Substitutions in a nanobody designed against PuuR

The starting design was a 123-residue nanobody (VHH) modelled on the DNA-binding transcriptional repressor PuuR from Roseobacteraceae, with its CDR3 loop lying between the target's helices and strands.

Target sequence, possibly a single domain: MKSDLTVRLADRLSRLRADKGWTLDQLAGASGVSRAALSRLENAEVSPSADVLDKLAAAHSMSLSRLLAMTEQSFPVHIRRDDQAMWRDEDSGFARRIVSPGAAALAGEIEECRLPPGTEIIQEGQDLEGLEVHVVVVSGYMHAELGSAVYEVGPGDSLRFRQSGALRLTTAKGQGCKFIICRLSG

Starting nanobody: QVQLQESGGGLVQAGSSLRLACAATGSTSRIIAMGWYRQAPGKQRGMVAIITKDGDTTYADSVKGRFTISRDNAKNTVYLQMNSLKPEDTATYYCHALALLIGLLYPTNKHYWGQGTQVTVSS

Folding the sequences together gives this model.
């Protein structure tokens, strides 16, 4: 018996692929998920792992919560800190805590991020503008390169922009940065 | 910052076998899939075979049963064993690597390509 969530996700994934005009083989090349696995996901035969969801999110150039956005409007109002997902990139040490995950009925999502000393993270640009982004530094310092402009931001500073080009964040060898990021679609 | 070095192309007769190799160097820890694409003159580049980090494979219908992709993780190298070659397999074969980058806003993909190696199958 297939769960409602599995069926709705399968339908969502199929529509995203069809909107791009992609075959399953093309999505396999774009995502690094095998054609067989993609077929089973789109036929609601299996639920995806977290790894598979990250790969699909990357192929579609969206956050995991935006990928999973469904017409269902239920979402928890109160999210305890201990229930917030945490992610850490093993290579760079960049860490995120999903403070306020996205939902179909909500326009935005919020994460707390930590960029270790001596670290760089790059968000590649896209041709289409889609996200309004707000960053508030909680502690430490970082440099943010937005297009041709570079900003040094420290505690209490904010950056706000619509993402259209590459975004580059760096920290000095002696000091990292903790910041809150809010992403709004629409 | 991934470099791909292909080898193993050449001219062979129909029915013969050939083995391509592609070694990846540089920042390879983020590679989630590698594979082979091919392009004949006047045609679009098309997928031939993909192997994921977990070992799952995908093949184009035209090569299923004849081609086998494999990976040597210790050397960051993928191989394409091409058996029962046909003249229509003639193409430039490109190694491809796909890396998953942890983006600030959303994860993104980085595509790396080799320079290509020619495979020519005479009838």
């Amino acid at each position: 018996m297939k769960s409602d969530l599995t069926v709705r996700l399968a339908d969502r994934l199929s529509r995203l692929r069809a909107d791009k005009g992609w075959t399953l083989d093309q999505l396999a090349g774009a995502s690094g998920v095998s054609r067989a696995a993609l077929s089973r996901l789109e036929n609601a035969e299996v639920s995806p792992s977290a790894d598979v969801l990250d790969k699909l999110a990357a192929a579609h150039s969206m956050s995991l919560s935006r990928l999973l956005a469904m017409t269902e409007q239920s979402f928890p109002v109160h999210i305890r800190r201990d229930d917030q997902a945490m992610w850490r990139d093993e290579d760079s040490g960049f860490a995120r805590r999903i403070v306020s995950p996205g939902a179909a009925a909500l326009a935005g999502e919020i994460e707390e991020c930590r960029l270790p000393p001596g670290t760089e993270i790059i968000q590649e640009g896209q041709d289409l503008e889609g996200l309004e982004v707000h960053v508030v530094v909680v502690s430490g310092y970082m440099h943010a390169e937005l297009g041709s402009a570079v900003y040094e931001v420290g505690p209490g500073d904010s950056l706000r922009f619509r993402q259209s080009g590459a975004l580059r964040l760096t920290t000095a060898k002696g000091q990292g940065c903790k910041f809150i990021i809010c992403r709004l679609s629409g | 910052q991934v470099q791909l070095q292909e080898s193993g192309g050449g001219l062979v007769q129909a029915g013969s076998s050939l083995r391509l190799a592609c070694a990846a160097t540089g920042s390879t820890s983020r590679i989630i899939a590698m594979g082979w694409y091919r392009q004949a003159p006047g045609k679009q580049r098309g997928m031939v075979a993909i192997i994921t980090k977990d070992g799952d494979t995908t093949y184009a219908d035209s090569v299923k049963g004849r081609f086998t992709i494999s990976r040597d993780n210790a050397k960051n190298t993928v191989y394409l064993q091409m058996n029962s070659l046909k003249p229509e397999d003639t193409a430039t074969y490109y190694c491809h690597a796909l890396a998953l980058l942890i983006g600030l806003l959303y994860p993104t993909n980085k595509h790396y390509w080799g320079q290509g190696t020619q495979v020519t199958v005479s009838s």

Numbering is sequential along each chain, not by an antibody scheme. The binder's Leu104, Leu105 and Tyr106 made backbone hydrogen bonds to target Gln123. CDR2 rested against target Ala28 and Arg35, while Arg30 of CDR1 formed salt bridges with target Asp89 and Asp91. All structures and effects on binding here are a prediction model's plausible guesses, and none was measured. Each step altered the best design so far, called the parent sequence.

The first step, L104V, shortened a CDR3 leucine that touched target Leu167, Leu169, Phe179 and Ile181. Predicted affinity was higher, and the substitution was kept. Valine retained both leucine contacts, met target Ile121 and Gln123, and added a backbone hydrogen bond to target Arg96. A compact, beta-branched side chain may have seated the loop better against the strands.

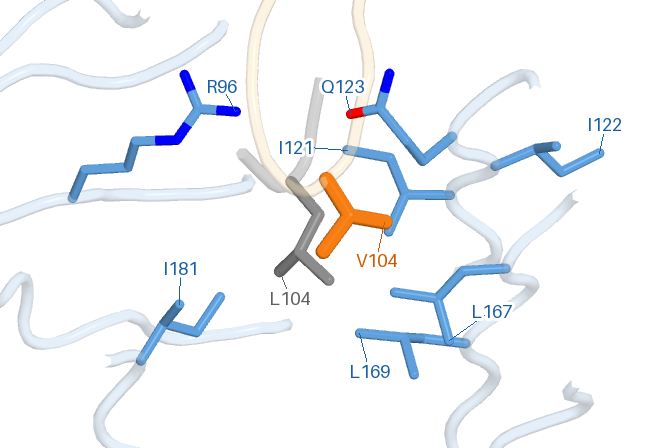
L104V, with the old side chain gray, the new one orange, and target residues including Arg96, Ile121 and Leu167 blue. Dashes in these pictures mark polar contacts in a single prediction; the text counts only contacts that most of the models share.

Next came D56E/T58G/L100V. The binder's Asp56 lay against target Ser34, Thr58 touched target Arg35 and hydrogen-bonded to its backbone, and Leu100 rested on target Asp54 and Lys55. The set was predicted to weaken binding greatly and was dropped. Glu56 gained a hydrogen bond to target Ser34, but Gly58 made no lasting contact and Val100 only grazed target Ala58. Either loss could have outweighed the gain.

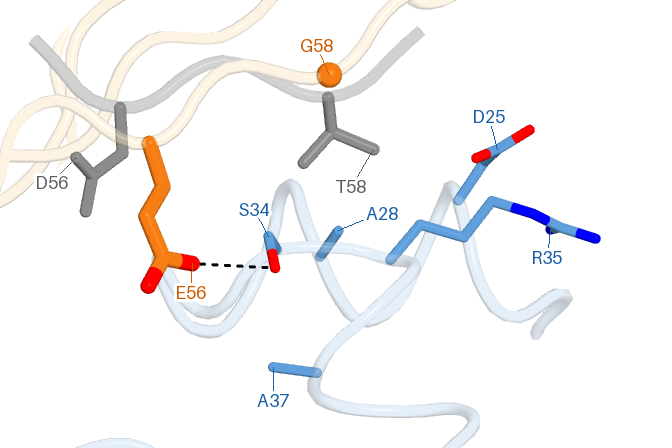
T58G and D56E beside target Ser34 and Arg35.

G103K put lysine in place of a CDR3 glycine whose backbone hydrogen-bonded to target Arg96. Predicted affinity was far lower, so the parent sequence stood. Lysine leaned on target Gln123, and both it and the binder's Val104 lacked the bond to Arg96. The loop may need a backbone shape that glycine adopts most easily.

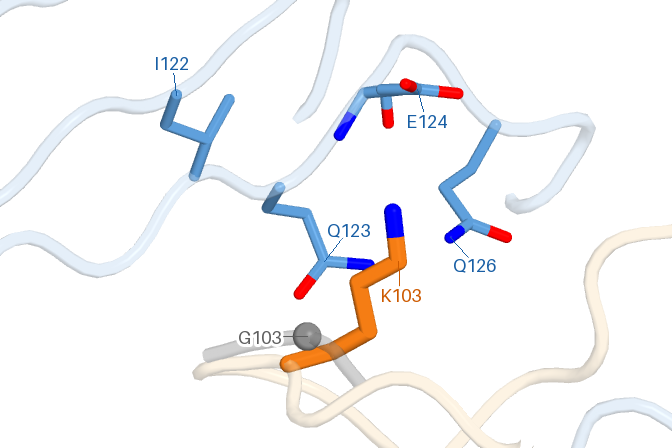
G103K with target Gln123, Glu124 and Gln126.

L98N/I102V/Y106F changed three CDR3 residues. Leu98 had touched target Ser31, Ile102 target Asp54 and Asp89, and Tyr106 target Ser63, Gln123, Leu128 and Leu131. This step was predicted to strengthen binding and became the parent sequence. Asn98 hydrogen-bonded to the backbone of target Gly29 and Ala30, Val102 settled among target Trp87, Asp89, Phe94 and Ile121, and Phe106 reached target Ser61, Met62 and Asp127. Both polar pairing and hydrophobic fit may have helped, though this step could not separate them.

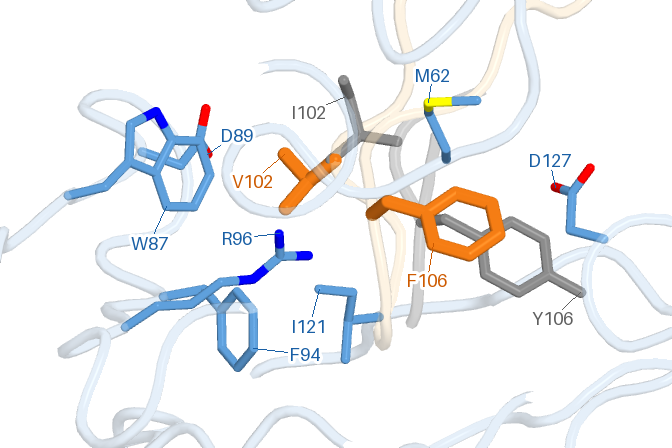
Y106F and I102V among target Met62, Trp87, Phe94 and Asp127.

A33Q lengthened a CDR1 alanine that only brushed target Gly32. Predicted affinity was essentially unchanged, and alanine stayed. Glutamine hydrogen-bonded to the backbone of target Ala28 and Gly29, but the cost of ordering and desolvating a flexible side chain may have cancelled that benefit.

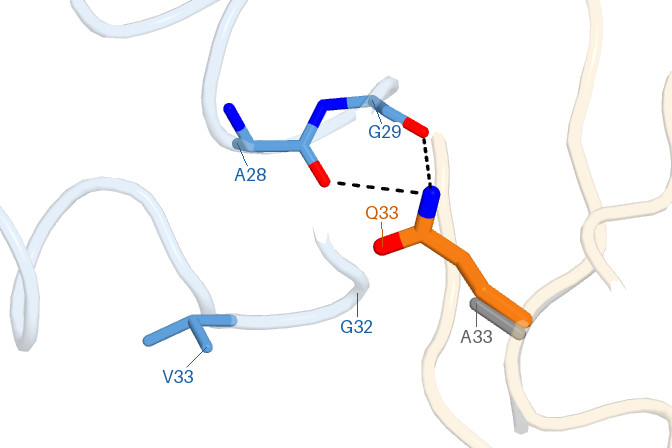
A33Q near target Ala28, Gly29 and Gly32.

G103N/F106Y/K110S replaced the glycine bonded to target Arg96, the phenylalanine lying against target Met62, Gln123 and Asp127, and a lysine in faint contact with target Glu124. Predicted binding was much weaker, and none was kept. The nanobody could not be placed reliably on the target, leaving no contacts to interpret. Loss of the glycine was a plausible cause, given G103K, but was not isolated.

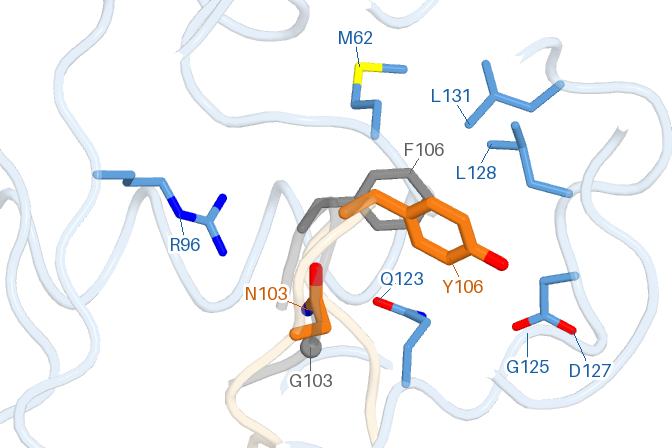
F106Y and G103N with target Met62, Arg96 and Gln123.

N98L restored the original leucine where the binder's asparagine bonded to the backbone of target Gly29 and Ala30. The reversal lowered predicted affinity and was discarded. Leucine touched target Ser31 again but could not supply those hydrogen bonds, and the binder's Asn109 lost its bond to target Ala59. This suggested that Asn98 had contributed to the earlier gain.

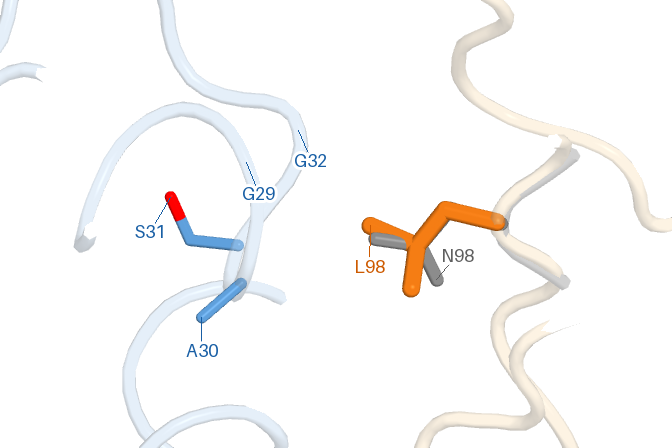
N98L beside target Gly29, Ala30 and Ser31.

In I50P/D56Y/L105A, the old isoleucine touched target Ala28, the aspartate skimmed target Ser34, and the leucine sat among target Gln123, Leu128, Val133, Ile181 and Arg183. Predicted affinity fell sharply, and the parent sequence was retained. No dependable binding arrangement emerged. Proline may have distorted the strand leading into CDR2, or alanine may have left a hydrophobic hollow unfilled; the tyrosine's share was also unknown.

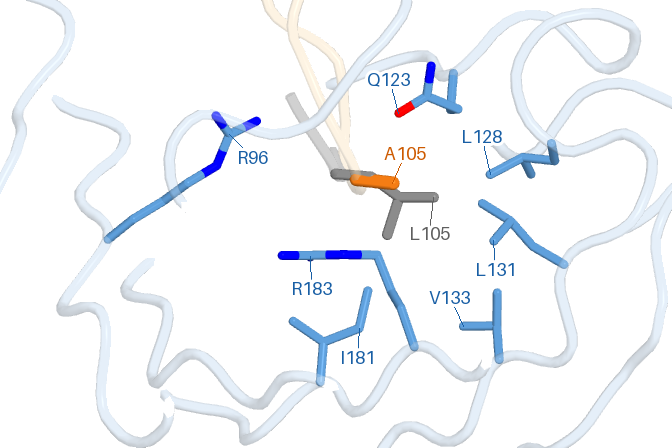
L105A among target Leu128, Val133, Ile181 and Arg183.

G103K was then tried on the current parent sequence, where the glycine still bonded to target Arg96. It was again predicted to weaken binding greatly and was set aside. Lysine traded that bond for contact with target Gln123, and a new bond from binder Ser29 to target Asp91 did not compensate. Besides restricting the backbone, lysine may have brought an unfavorable positive charge near the arginine.

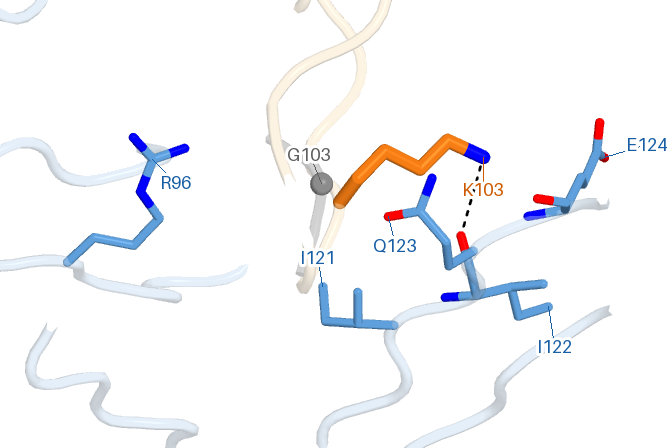
G103K with target Arg96, Ile121 and Gln123.

I32Y placed an aromatic ring where a CDR1 isoleucine rested on target Lys55. Predicted affinity was much lower, so isoleucine remained. The complex could not be modelled with confidence, and contacts therefore offered no explanation. Tyrosine may simply have been too bulky beside the target helix.

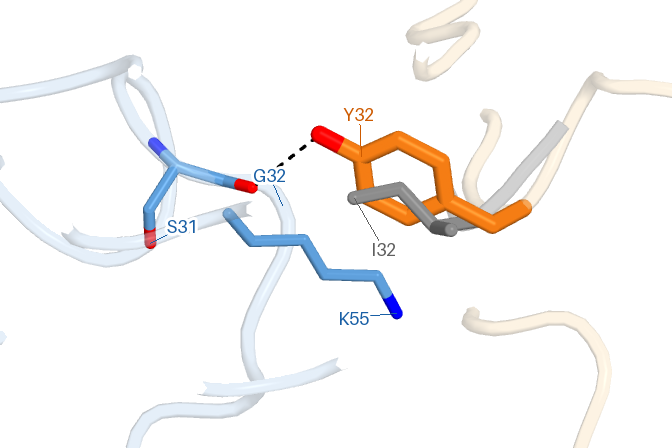
I32Y near target Ser31, Gly32 and Lys55.

T52D introduced a charge at a CDR2 threonine that lightly touched target Gly32 and Ser34. It made little difference to predicted binding and was not adopted. Aspartate only grazed target Gly32, suggesting that this position contributed little with either residue.

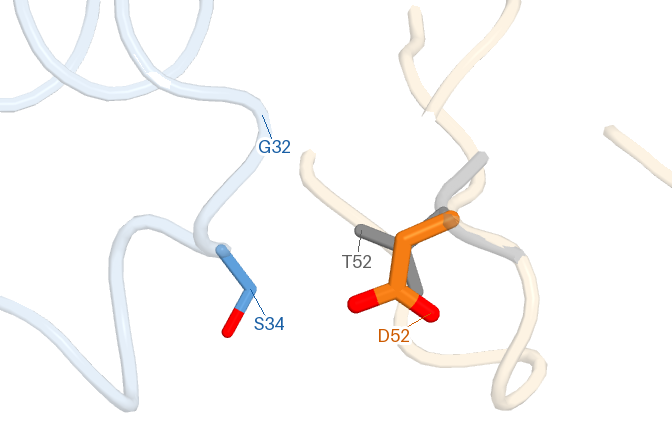
T52D beside target Gly32 and Ser34.

I50F/T58S/P107L spanned two binder loops. Ile50 touched target Ala28, Thr58 bonded to the backbone of target Arg35, and Pro107 made only glancing contact with target Asp54, Ala58 and Arg96. Predicted affinity was higher, and all three were carried forward. Phe50 covered target Ala28, Gly29, Gly32, Val33 and Ser34, Ser58 preserved the hydrogen bond, and Leu107 lay against target Asp54. The binder's Thr108 and Asn109 also gained hydrogen bonds to target Glu124 and Gln126, respectively. A flat ring plausibly suited this patch of small residues, although no single substitution could be credited.

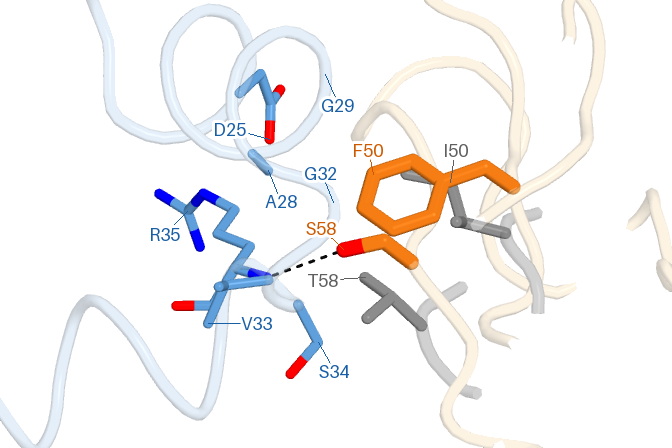
I50F and T58S against target Ala28, Gly32, Ser34 and Arg35.

L105Q exchanged a CDR3 leucine touching target Gln123, Ile181 and Arg183 for a polar residue of similar size. It was predicted to weaken binding, and leucine was retained. Glutamine kept those neighbors and hydrogen-bonded to target Gln163, but its backbone lost the bond to Arg183. Placing an amide in partly hydrophobic surroundings probably cost more than the new bond returned.

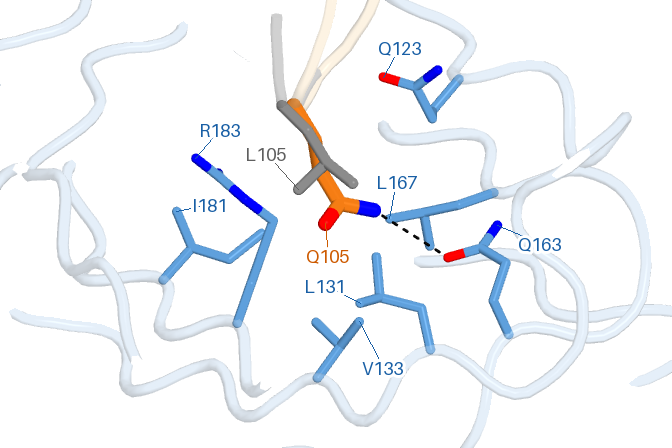
L105Q with target Gln123, Gln163, Ile181 and Arg183.

L107W enlarged the binder leucine lying against target Asp54. Predicted affinity dropped steeply, leaving the parent sequence in place. Tryptophan met target Trp87 instead, while binder Leu100 lost contact with target Lys55, Phe106 with target Asp127, and Thr108 lost its bond to target Glu124. Accommodating the large ring seemed to disturb the rest of CDR3.

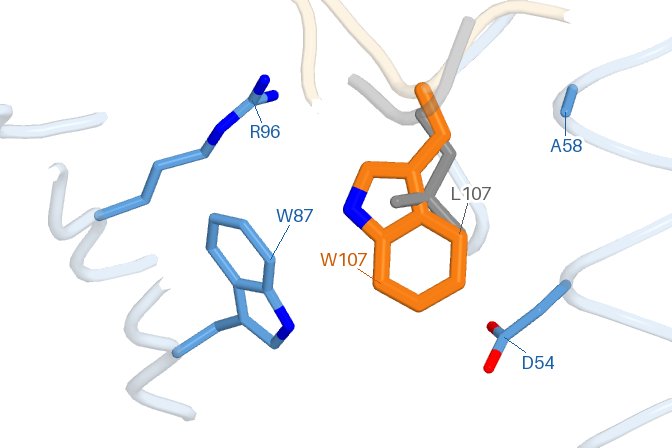
L107W near target Asp54, Trp87 and Arg96.

N98G removed the binder side chain that bonded to the backbone of target Gly29 and Ala30. This was predicted to weaken binding greatly and was not kept. Glycine made no stable contact, and binder Thr108 and Asn109 lost their bonds to target Glu124 and Ala59. Leucine's milder penalty here suggested that filling the space helped, and that hydrogen bonding helped further.

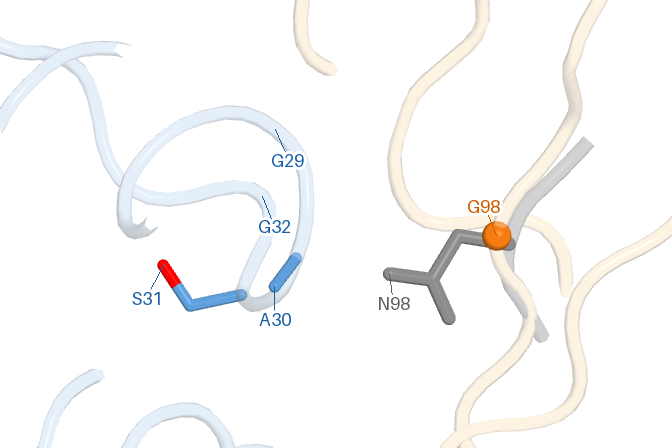
N98G beside target Gly29, Ala30 and Ser31.

The best design overall carried I50F/T58S/L98N/I102V/L104V/Y106F/P107L. Its predicted affinity was far higher than that of the start, and its interface was modelled with confidence.

Best design: QVQLQESGGGLVQAGSSLRLACAATGSTSRIIAMGWYRQAPGKQRGMVAFITKDGDTSYADSVKGRFTISRDNAKNTVYLQMNSLKPEDTATYYCHANALLVGVLFLTNKHYWGQGTQVTVSS

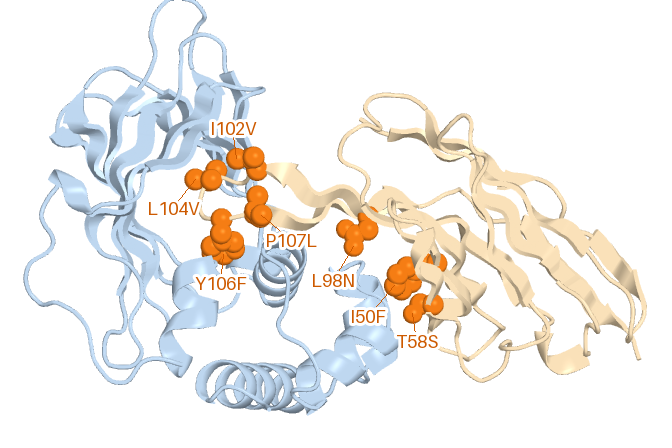
The whole final complex, with the target pale blue, the binder pale orange, and side chains that differ from the start as orange spheres.

Against this target, the predictions favor a CDR3 whose backbone bonds to target Arg96, Gln123 and Arg183 while well-sized hydrophobic side chains fill the surrounding space. In the binder, that meant glycine at 103, compact valine at 104 and leucine at 105, with asparagine at 98 to pair with the target backbone. Ile32 rested on target Lys55, and the binder's Arg30 and Lys110 met acidic target residues. The favored design also had valine at 102, phenylalanine at 50 and 106, leucine at 107 and a small hydroxyl side chain at 58, though these arrived only in groups. Binder positions 33 and 52 were indifferent to the substitutions tried. The predictions disfavor replacing the binder's Gly103 or Asn98, putting a polar side chain at 105, and introducing large aromatic rings at 32 or 107. An added hydrogen bond alone was no assurance of higher predicted affinity.